# Reshaping an antibody interface with MutT

The target was the DNA mismatch repair protein MutT from Bacillales: MSKKSKTIIVAVKGVILYQGRILLIKRAAADSAGAGSWECAGGKIEFGESLEAALEREILEETGLAVTTKRILYAVTLLTDPARQVVIITYLCGALRDEVQLSEEHTDYRWCTVSDMNALLPPQIIADFTEHGIFELEGLLQ

The starting antibody Fv was: VH: QVQLVQSGAEVKKPGASVKVSCKASGYTFTGYDMHWVRQAPGQGLEWMGYIDPGVGGTKYNEKFKGKATMTSDTSASTAYMELSSLRSDDTAVYYCARISRPDGELRVYWGQGTTVTVSS VL: DIVMTQSPSTLSASVGDRVTITCKASQSIRKYLAWYQQKPGKAPKLLISDASKLQSGVPSRFSGSGSGTEFTLTISSLQPDDFATYFCQQTFSELLTFGQGTKLEIK

This is the structural model for those sequences.
């Protein structure tokens, strides 16, 4: 009988709102889970990092945008396998510009309306956005 | 055209509070952050923070946390900045500003400034 | 926070002079730097955006250059209307920061 240590990972994600549109980025097709899927920018926190600092660092690395965190939108728990749990904390972020420079981890980006997001996002993210009122954010273009 | 019109000059005693208004016109008020900037006499410009009147949220320069409170009234297209527990070193001109890229180009609009004087 | 350091703090010059003001950022801000002119009792006026983009109605004697961490504002032939205070501002982050200013005085 194998005794495998269980882990809890904390990840932060940014709903980056600019001029009525939300930034989505497309994961590269490399050897990672979720390859080719559309997501919000963000990533795992590092030990000793605050949540907001980790998010701003990840977004800067992935998109070239120096955003600010405005408020927490929601948090969810995801089991990625029997021994791994991910806590995802999603923030509303603001940006001064929409010029994106992607890292190697992503191959595409789009500043999305609600219609665009429903066409691009995986079903589980659409469900989270629906439940937590993300599609109803003030000023978001339909 | 975008206009930001601020409330008039204020003279206050130490310990009082003041609330400066900034009425916006010529654009969709809820679509843009409103920034506040301080300038003490003979000094430089100092960013205080912003409010997002649409989706909510504020961000403050750490120096002004607990001193400044930024609010808005969307029905009046007006942003507010309140200073509490005034001291003589709060004497300054306070500006509202919209700093954005609605067409990809940086567009900056300033209010005319509100002089707040704190003296005994 | 991105710290913006301007030099000199005061600059004395004569009409017709070429003057240069520098601005340094504590980290790369790429091209996202603005220059403002401010006269006493007035709000700042945007002169240059994105390091080098001259704003409409600003005389062509004003120019900006630089990227990354070092930027310059140049006035090629100083005019009487140009005696004012000049500020740089990074527009890379919404946590805005200004240089401390350069007062350009008549010699």

The heavy chain (HC) gathered around target strand residues T68, K70 and R71, while the light chain (LC) met T68 and the target loops around A66, R97 and E99. Antibody residues carry HC or LC, and numbering is sequential along each chain. All structures were predicted, and effects on binding were computed from them rather than measured. Each step began from the best design so far, called the parent sequence.

## The K70 strand and the E99 loop

The first step combined HC D52Q, LC R30L and LC S93I. HC D52 had formed a salt bridge with target K70, LC R30 had bonded to target E99 and Q101, and LC S93 had grazed target A66 and L96. With these mutations, the predicted complex seemed far more loosely bound. No reliable pose emerged, possibly because two charge pairs were removed, and the parent sequence stayed.

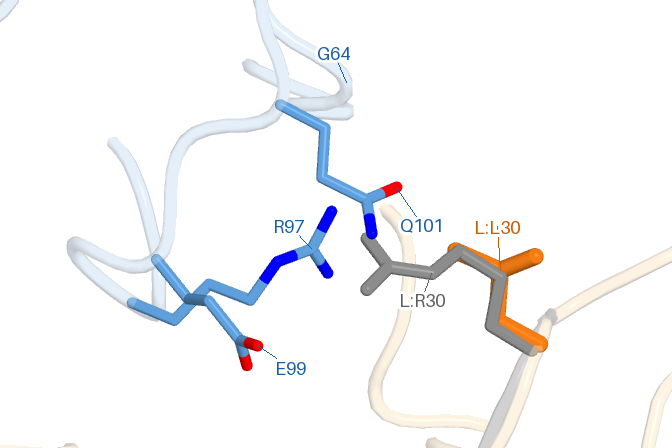
LC R30L is overlaid on the parent pose near target G64, R97, E99 and Q101, with the old side chain gray, the new one orange and the target blue. Throughout, dashed lines are the polar contacts of just the one model drawn; the text goes by what most predictions agree on, which may be fewer bonds.

HC G57F replaced a glycine that only brushed target K70. When it was introduced, we saw tighter predicted binding. The ring lay against target T68 and K70, probably filling unused space. Although two hydrogen bonds and the LC R30 salt bridge disappeared, LC R30 now bonded to the target G64 backbone. This became the parent sequence.

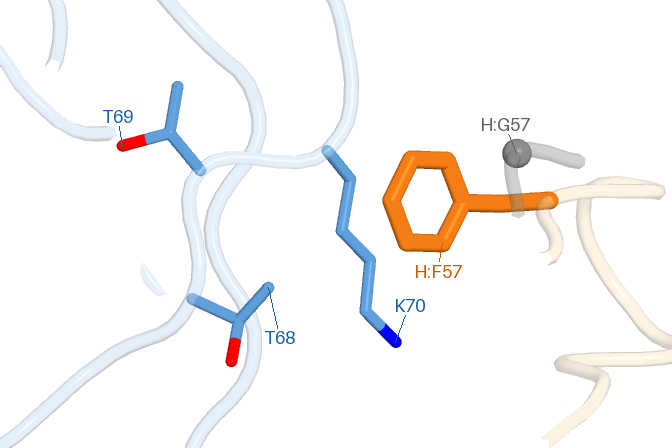
HC G57F is shown with target T68, T69 and K70.

HC R101K changed an arginine that rested on target R97 and made a backbone hydrogen bond to target Y18. Under this mutation, the modelled interface became stronger. Lysine kept that bond and gained a salt bridge with target E99, which may have outweighed the nearby positive charge of R97. It was carried forward.

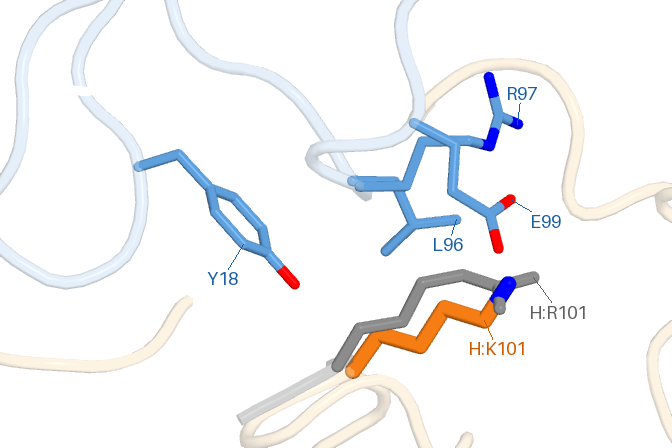
HC R101K is shown with target Y18, L96, R97 and E99.

LC R30K altered the arginine now lying against target G64. With lysine, the predicted complex seemed about as tightly bound. A hydrogen bond to target Q101 replaced the one to G64, apparently an even trade, and the parent sequence kept arginine.

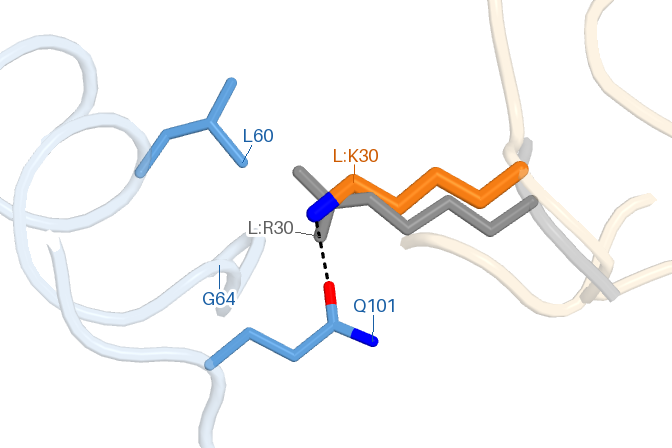
LC R30K is shown with target L60, G64 and Q101.

## CDR-L3 and the surface around T68

HC D33N, LC F92G and LC E94L came together. HC D33 had paired with target K70, LC F92 had contacted target A66 and R97, and LC E94 had bonded to target T68 while touching A95 and L96. Introducing them gave far looser predicted binding. The antibody could not be placed with confidence, and the costs of losing a salt bridge, a ring and a hydrogen bond could not be separated.

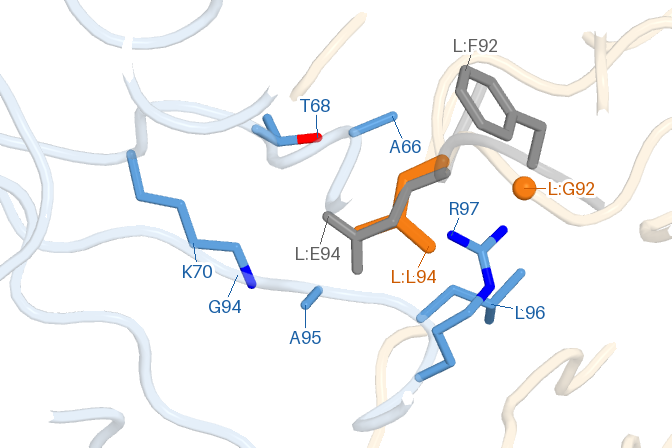
LC E94L and LC F92G are overlaid on the parent pose near target A66, T68, K70, G94, A95, L96 and R97.

LC F92Y added a hydroxyl to a residue that sat on target A66 and bonded through its backbone to target R97. Under this mutation, the computed interface became much weaker. No dependable pose showed why, but a polar group may fit poorly against that nonpolar patch.

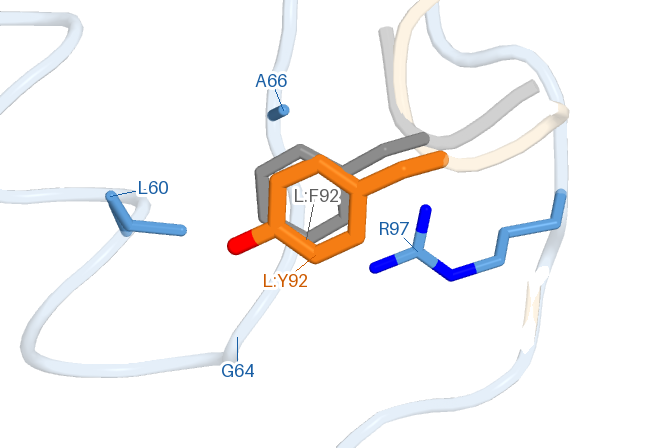
LC F92Y is shown with target L60, G64, A66 and R97.

The next step joined HC Y50N, HC F57Q and HC P102S. Both rings had leaned on target K70, HC F57 also on target T68, while the proline skimmed target Y18 and Q19. With all three, the modelled complex seemed far more loosely bound. Its arrangement was uncertain, though lost aromatic packing was a plausible cause.

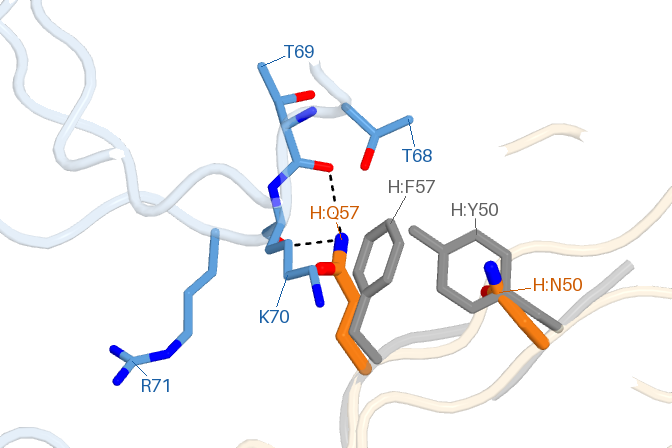
HC F57Q and HC Y50N are shown with target T68, T69, K70 and R71.

LC T91R replaced a threonine whose backbone bonded to target R97. When it was introduced, predicted binding was much looser. There was no trustworthy pose, but a long, positive side chain might have crowded the interface or repelled R97.

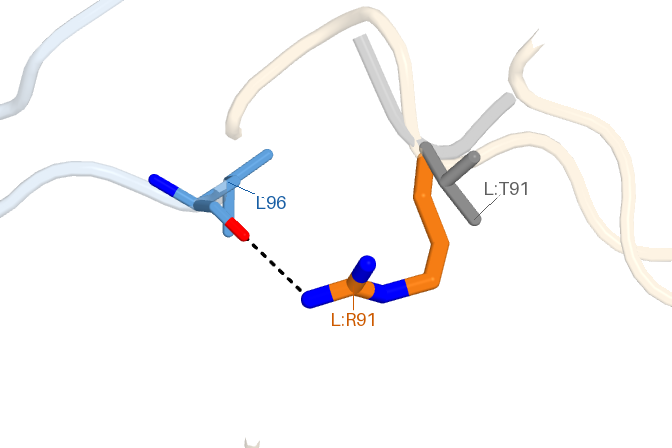
LC T91R is shown with target L96.

LC E94R reversed the charge of the residue contacting target T68, A95 and L96. Under this mutation, the predicted interface became far weaker. Its contacts could not be assigned, though arginine may have been too large here, or ill suited to a site bearing target K70 and R97.

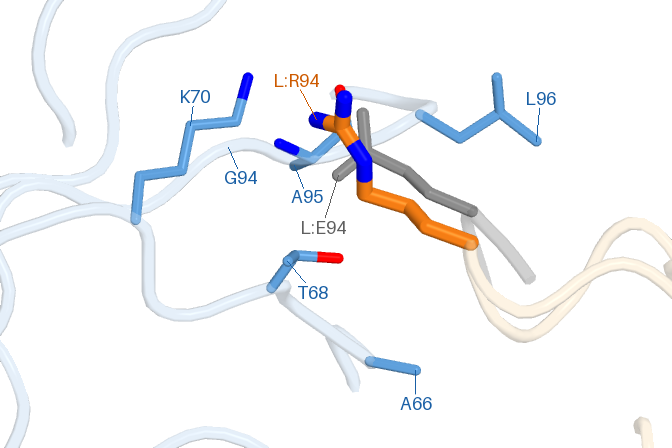
LC E94R is overlaid on the parent pose near target A66, T68, K70, G94, A95 and L96.

HC D52I exchanged an aspartate paired with target K70 for a nonpolar residue. With isoleucine, the computed complex seemed much more loosely bound. No convincing pose formed, as in the step containing HC D52Q, suggesting that K70 needed this negative partner. The parent sequence still carried only HC G57F and HC R101K.

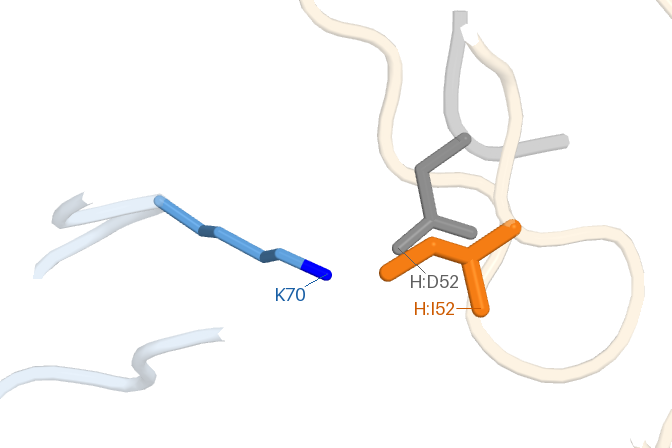
HC D52I is shown with target K70.

LC E94N shortened and neutralized the glutamate bonded to target T68 and resting on A95 and L96. Introducing it gave tighter predicted binding. Asparagine kept the hydrogen bond but gave up the packing. HC K101 and HC D103 gained backbone hydrogen bonds to target L96 and D98 respectively, while LC R30 lost its bond to target G64. The smaller residue perhaps let CDR-H3 settle closer, and it entered the parent sequence.

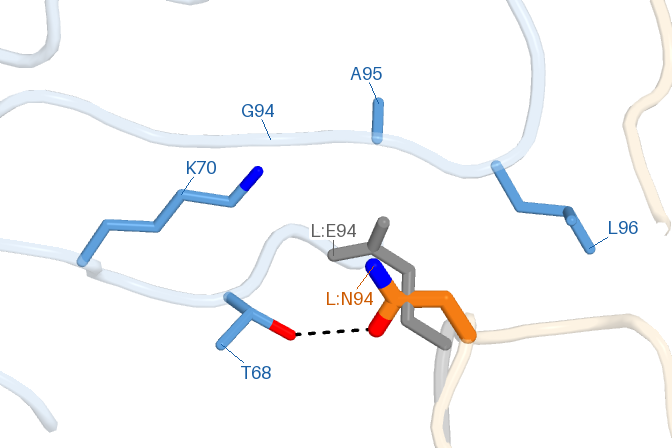
LC E94N is shown with target T68, K70, G94, A95 and L96.

## CDR-H3 beside Y18 and Q19

HC S100F, HC P102L and LC S93V changed residues with only glancing contacts, the first two near target Y18 and Q19, the third near target A66 and L96. Under these mutations, the modelled interface became far weaker. The new side chains still hardly met the target. HC I99 reached target L96, but HC F57 left target T68 and HC D103 lost its bond to target D98, so the added bulk may have shifted the antibody.

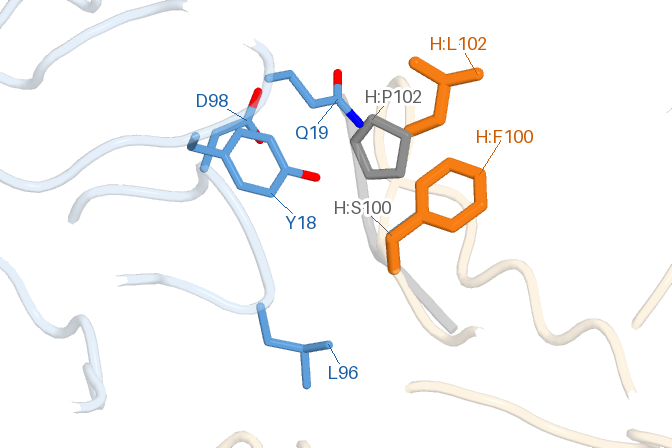
HC S100F and HC P102L are shown with target Y18, Q19, L96 and D98.

HC P102R changed only the proline, which lightly touched target Y18, Q19 and D98. With arginine, the predicted complex seemed more loosely bound. It packed against target Q19 and contacts appeared elsewhere, yet the same HC F57 packing and HC D103 bond vanished. Proline may have held the loop in shape, and it stayed in the parent sequence.

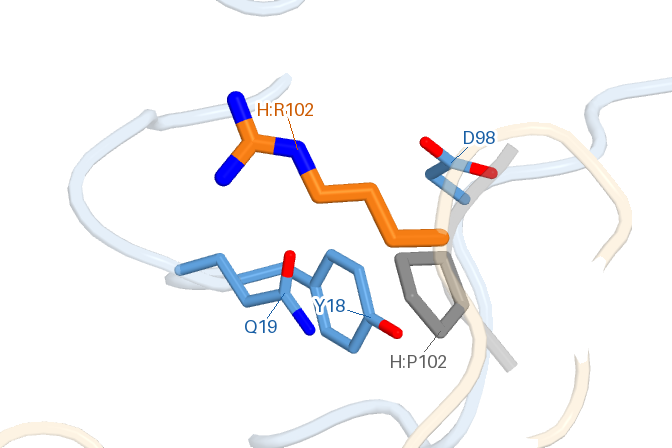
HC P102R is shown with target Y18, Q19 and D98.

## The R97 loop and the strands under CDR-H2

HC V55I, HC K101E and LC S93T were made together. The valine had touched target L92, and the serine had grazed target A66 and L96. The lysine had contacted target Y18, L96 and R97 and paired with E99. When these were introduced, we saw tighter predicted binding.

HC I55 spread across target K70, R71 and L92, while HC E101 kept the backbone bond to target L96 and formed its salt bridge with R97 instead. LC T93 remained peripheral, and LC N94 lost its bond to target T68. Broader packing and the new charge pair could each have helped, but neither was tested alone. All three mutations were carried forward.

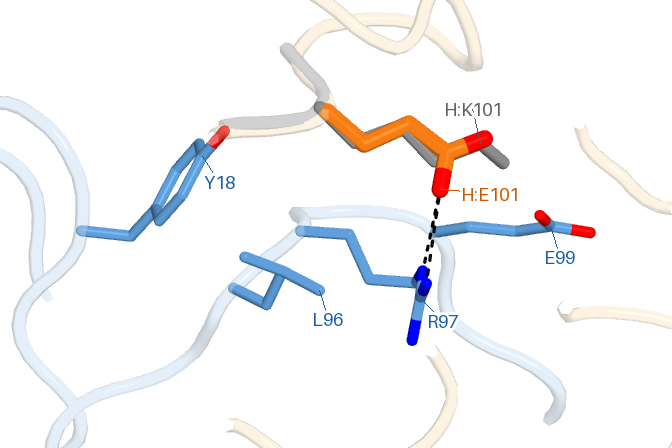
HC K101E is shown with target Y18, L96, R97 and E99.

LC K31R replaced a lysine paired with target E99. Under this mutation, the computed interface became neither clearly stronger nor weaker. Arginine made the same salt bridge, suggesting that either positive residue served, and the parent sequence kept lysine.

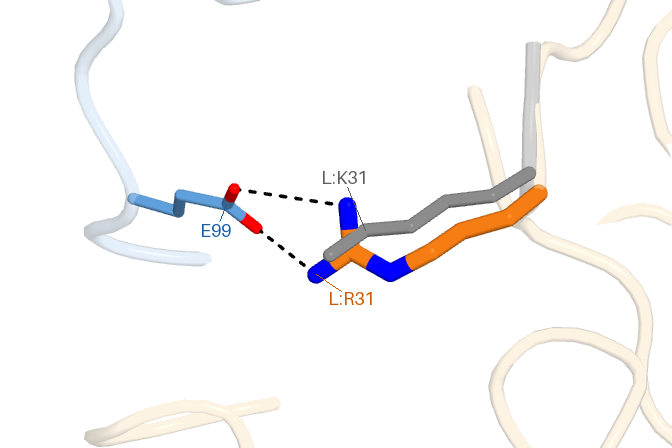
LC K31R is shown with target E99.

HC F57Y, HC E101R and LC N94F followed. HC F57 had covered target T68 and K70, HC E101 had bonded to target L96 and R97, and LC N94 had scarcely reached target T68 and L96. With this set, the predicted complex seemed far more loosely bound. The tyrosine bonded to the target T69 backbone but left T68, and LC F94 packed broadly, including on target V67, T68 and L96. HC R101 regained its bond to target Y18 but faced R97 with a like charge. Repulsion and lost packing elsewhere may have outweighed the gains, though no mutation could be singled out.

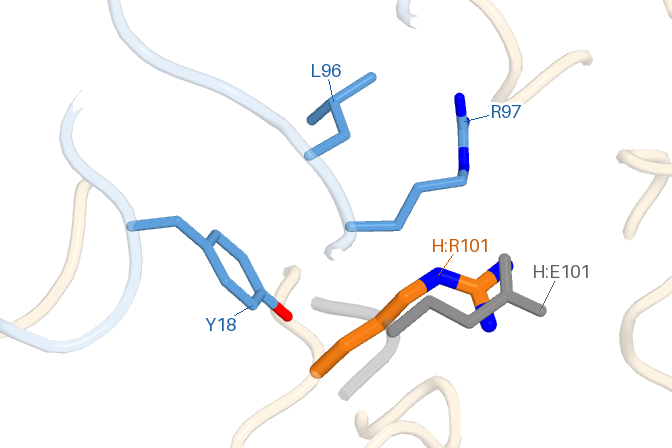
HC E101R is shown with target Y18, L96 and R97.

## The whole interface

The best design carried HC V55I, HC G57F, HC R101E, LC S93T and LC E94N, and was predicted to bind far better than the start.

Its sequence was: VH: QVQLVQSGAEVKKPGASVKVSCKASGYTFTGYDMHWVRQAPGQGLEWMGYIDPGIGFTKYNEKFKGKATMTSDTSASTAYMELSSLRSDDTAVYYCARISEPDGELRVYWGQGTTVTVSS VL: DIVMTQSPSTLSASVGDRVTITCKASQSIRKYLAWYQQKPGKAPKLLISDASKLQSGVPSRFSGSGSGTEFTLTISSLQPDDFATYFCQQTFTNLLTFGQGTKLEIK

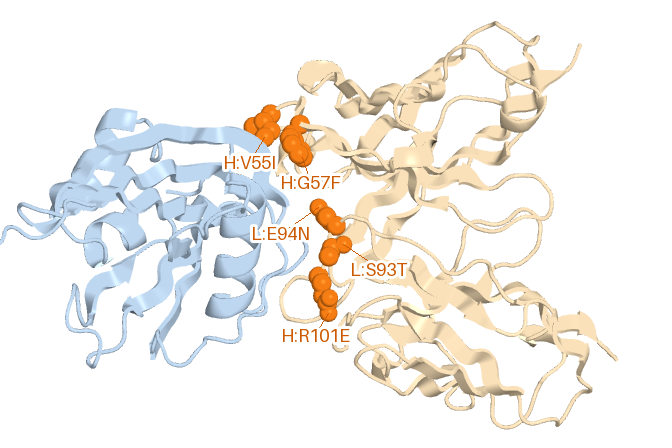
The whole complex shows the target in pale blue and the antibody in pale orange, with mutated side chains as orange spheres.

The predictions favored surrounding target K70 with aspartates at HC 33 and 52, aromatic rings at HC 50 and 57, and a branched nonpolar residue at HC 55. On the neighboring loop, they favored a positive residue at LC 31 for target E99 and a salt bridge from HC 101, either lysine to target E99 or, in the best design, glutamate to target R97. LC Y32 and the backbones of LC T91 and LC F92 also held R97.

In CDR-L3, the models preferred phenylalanine at LC 92, against target L60 and A66, and a compact, neutral, polar residue at LC 94. They argued against tyrosine at LC 92, arginine at LC 91, LC 94 or HC 101, replacing HC P102, and removing the acids beside target K70.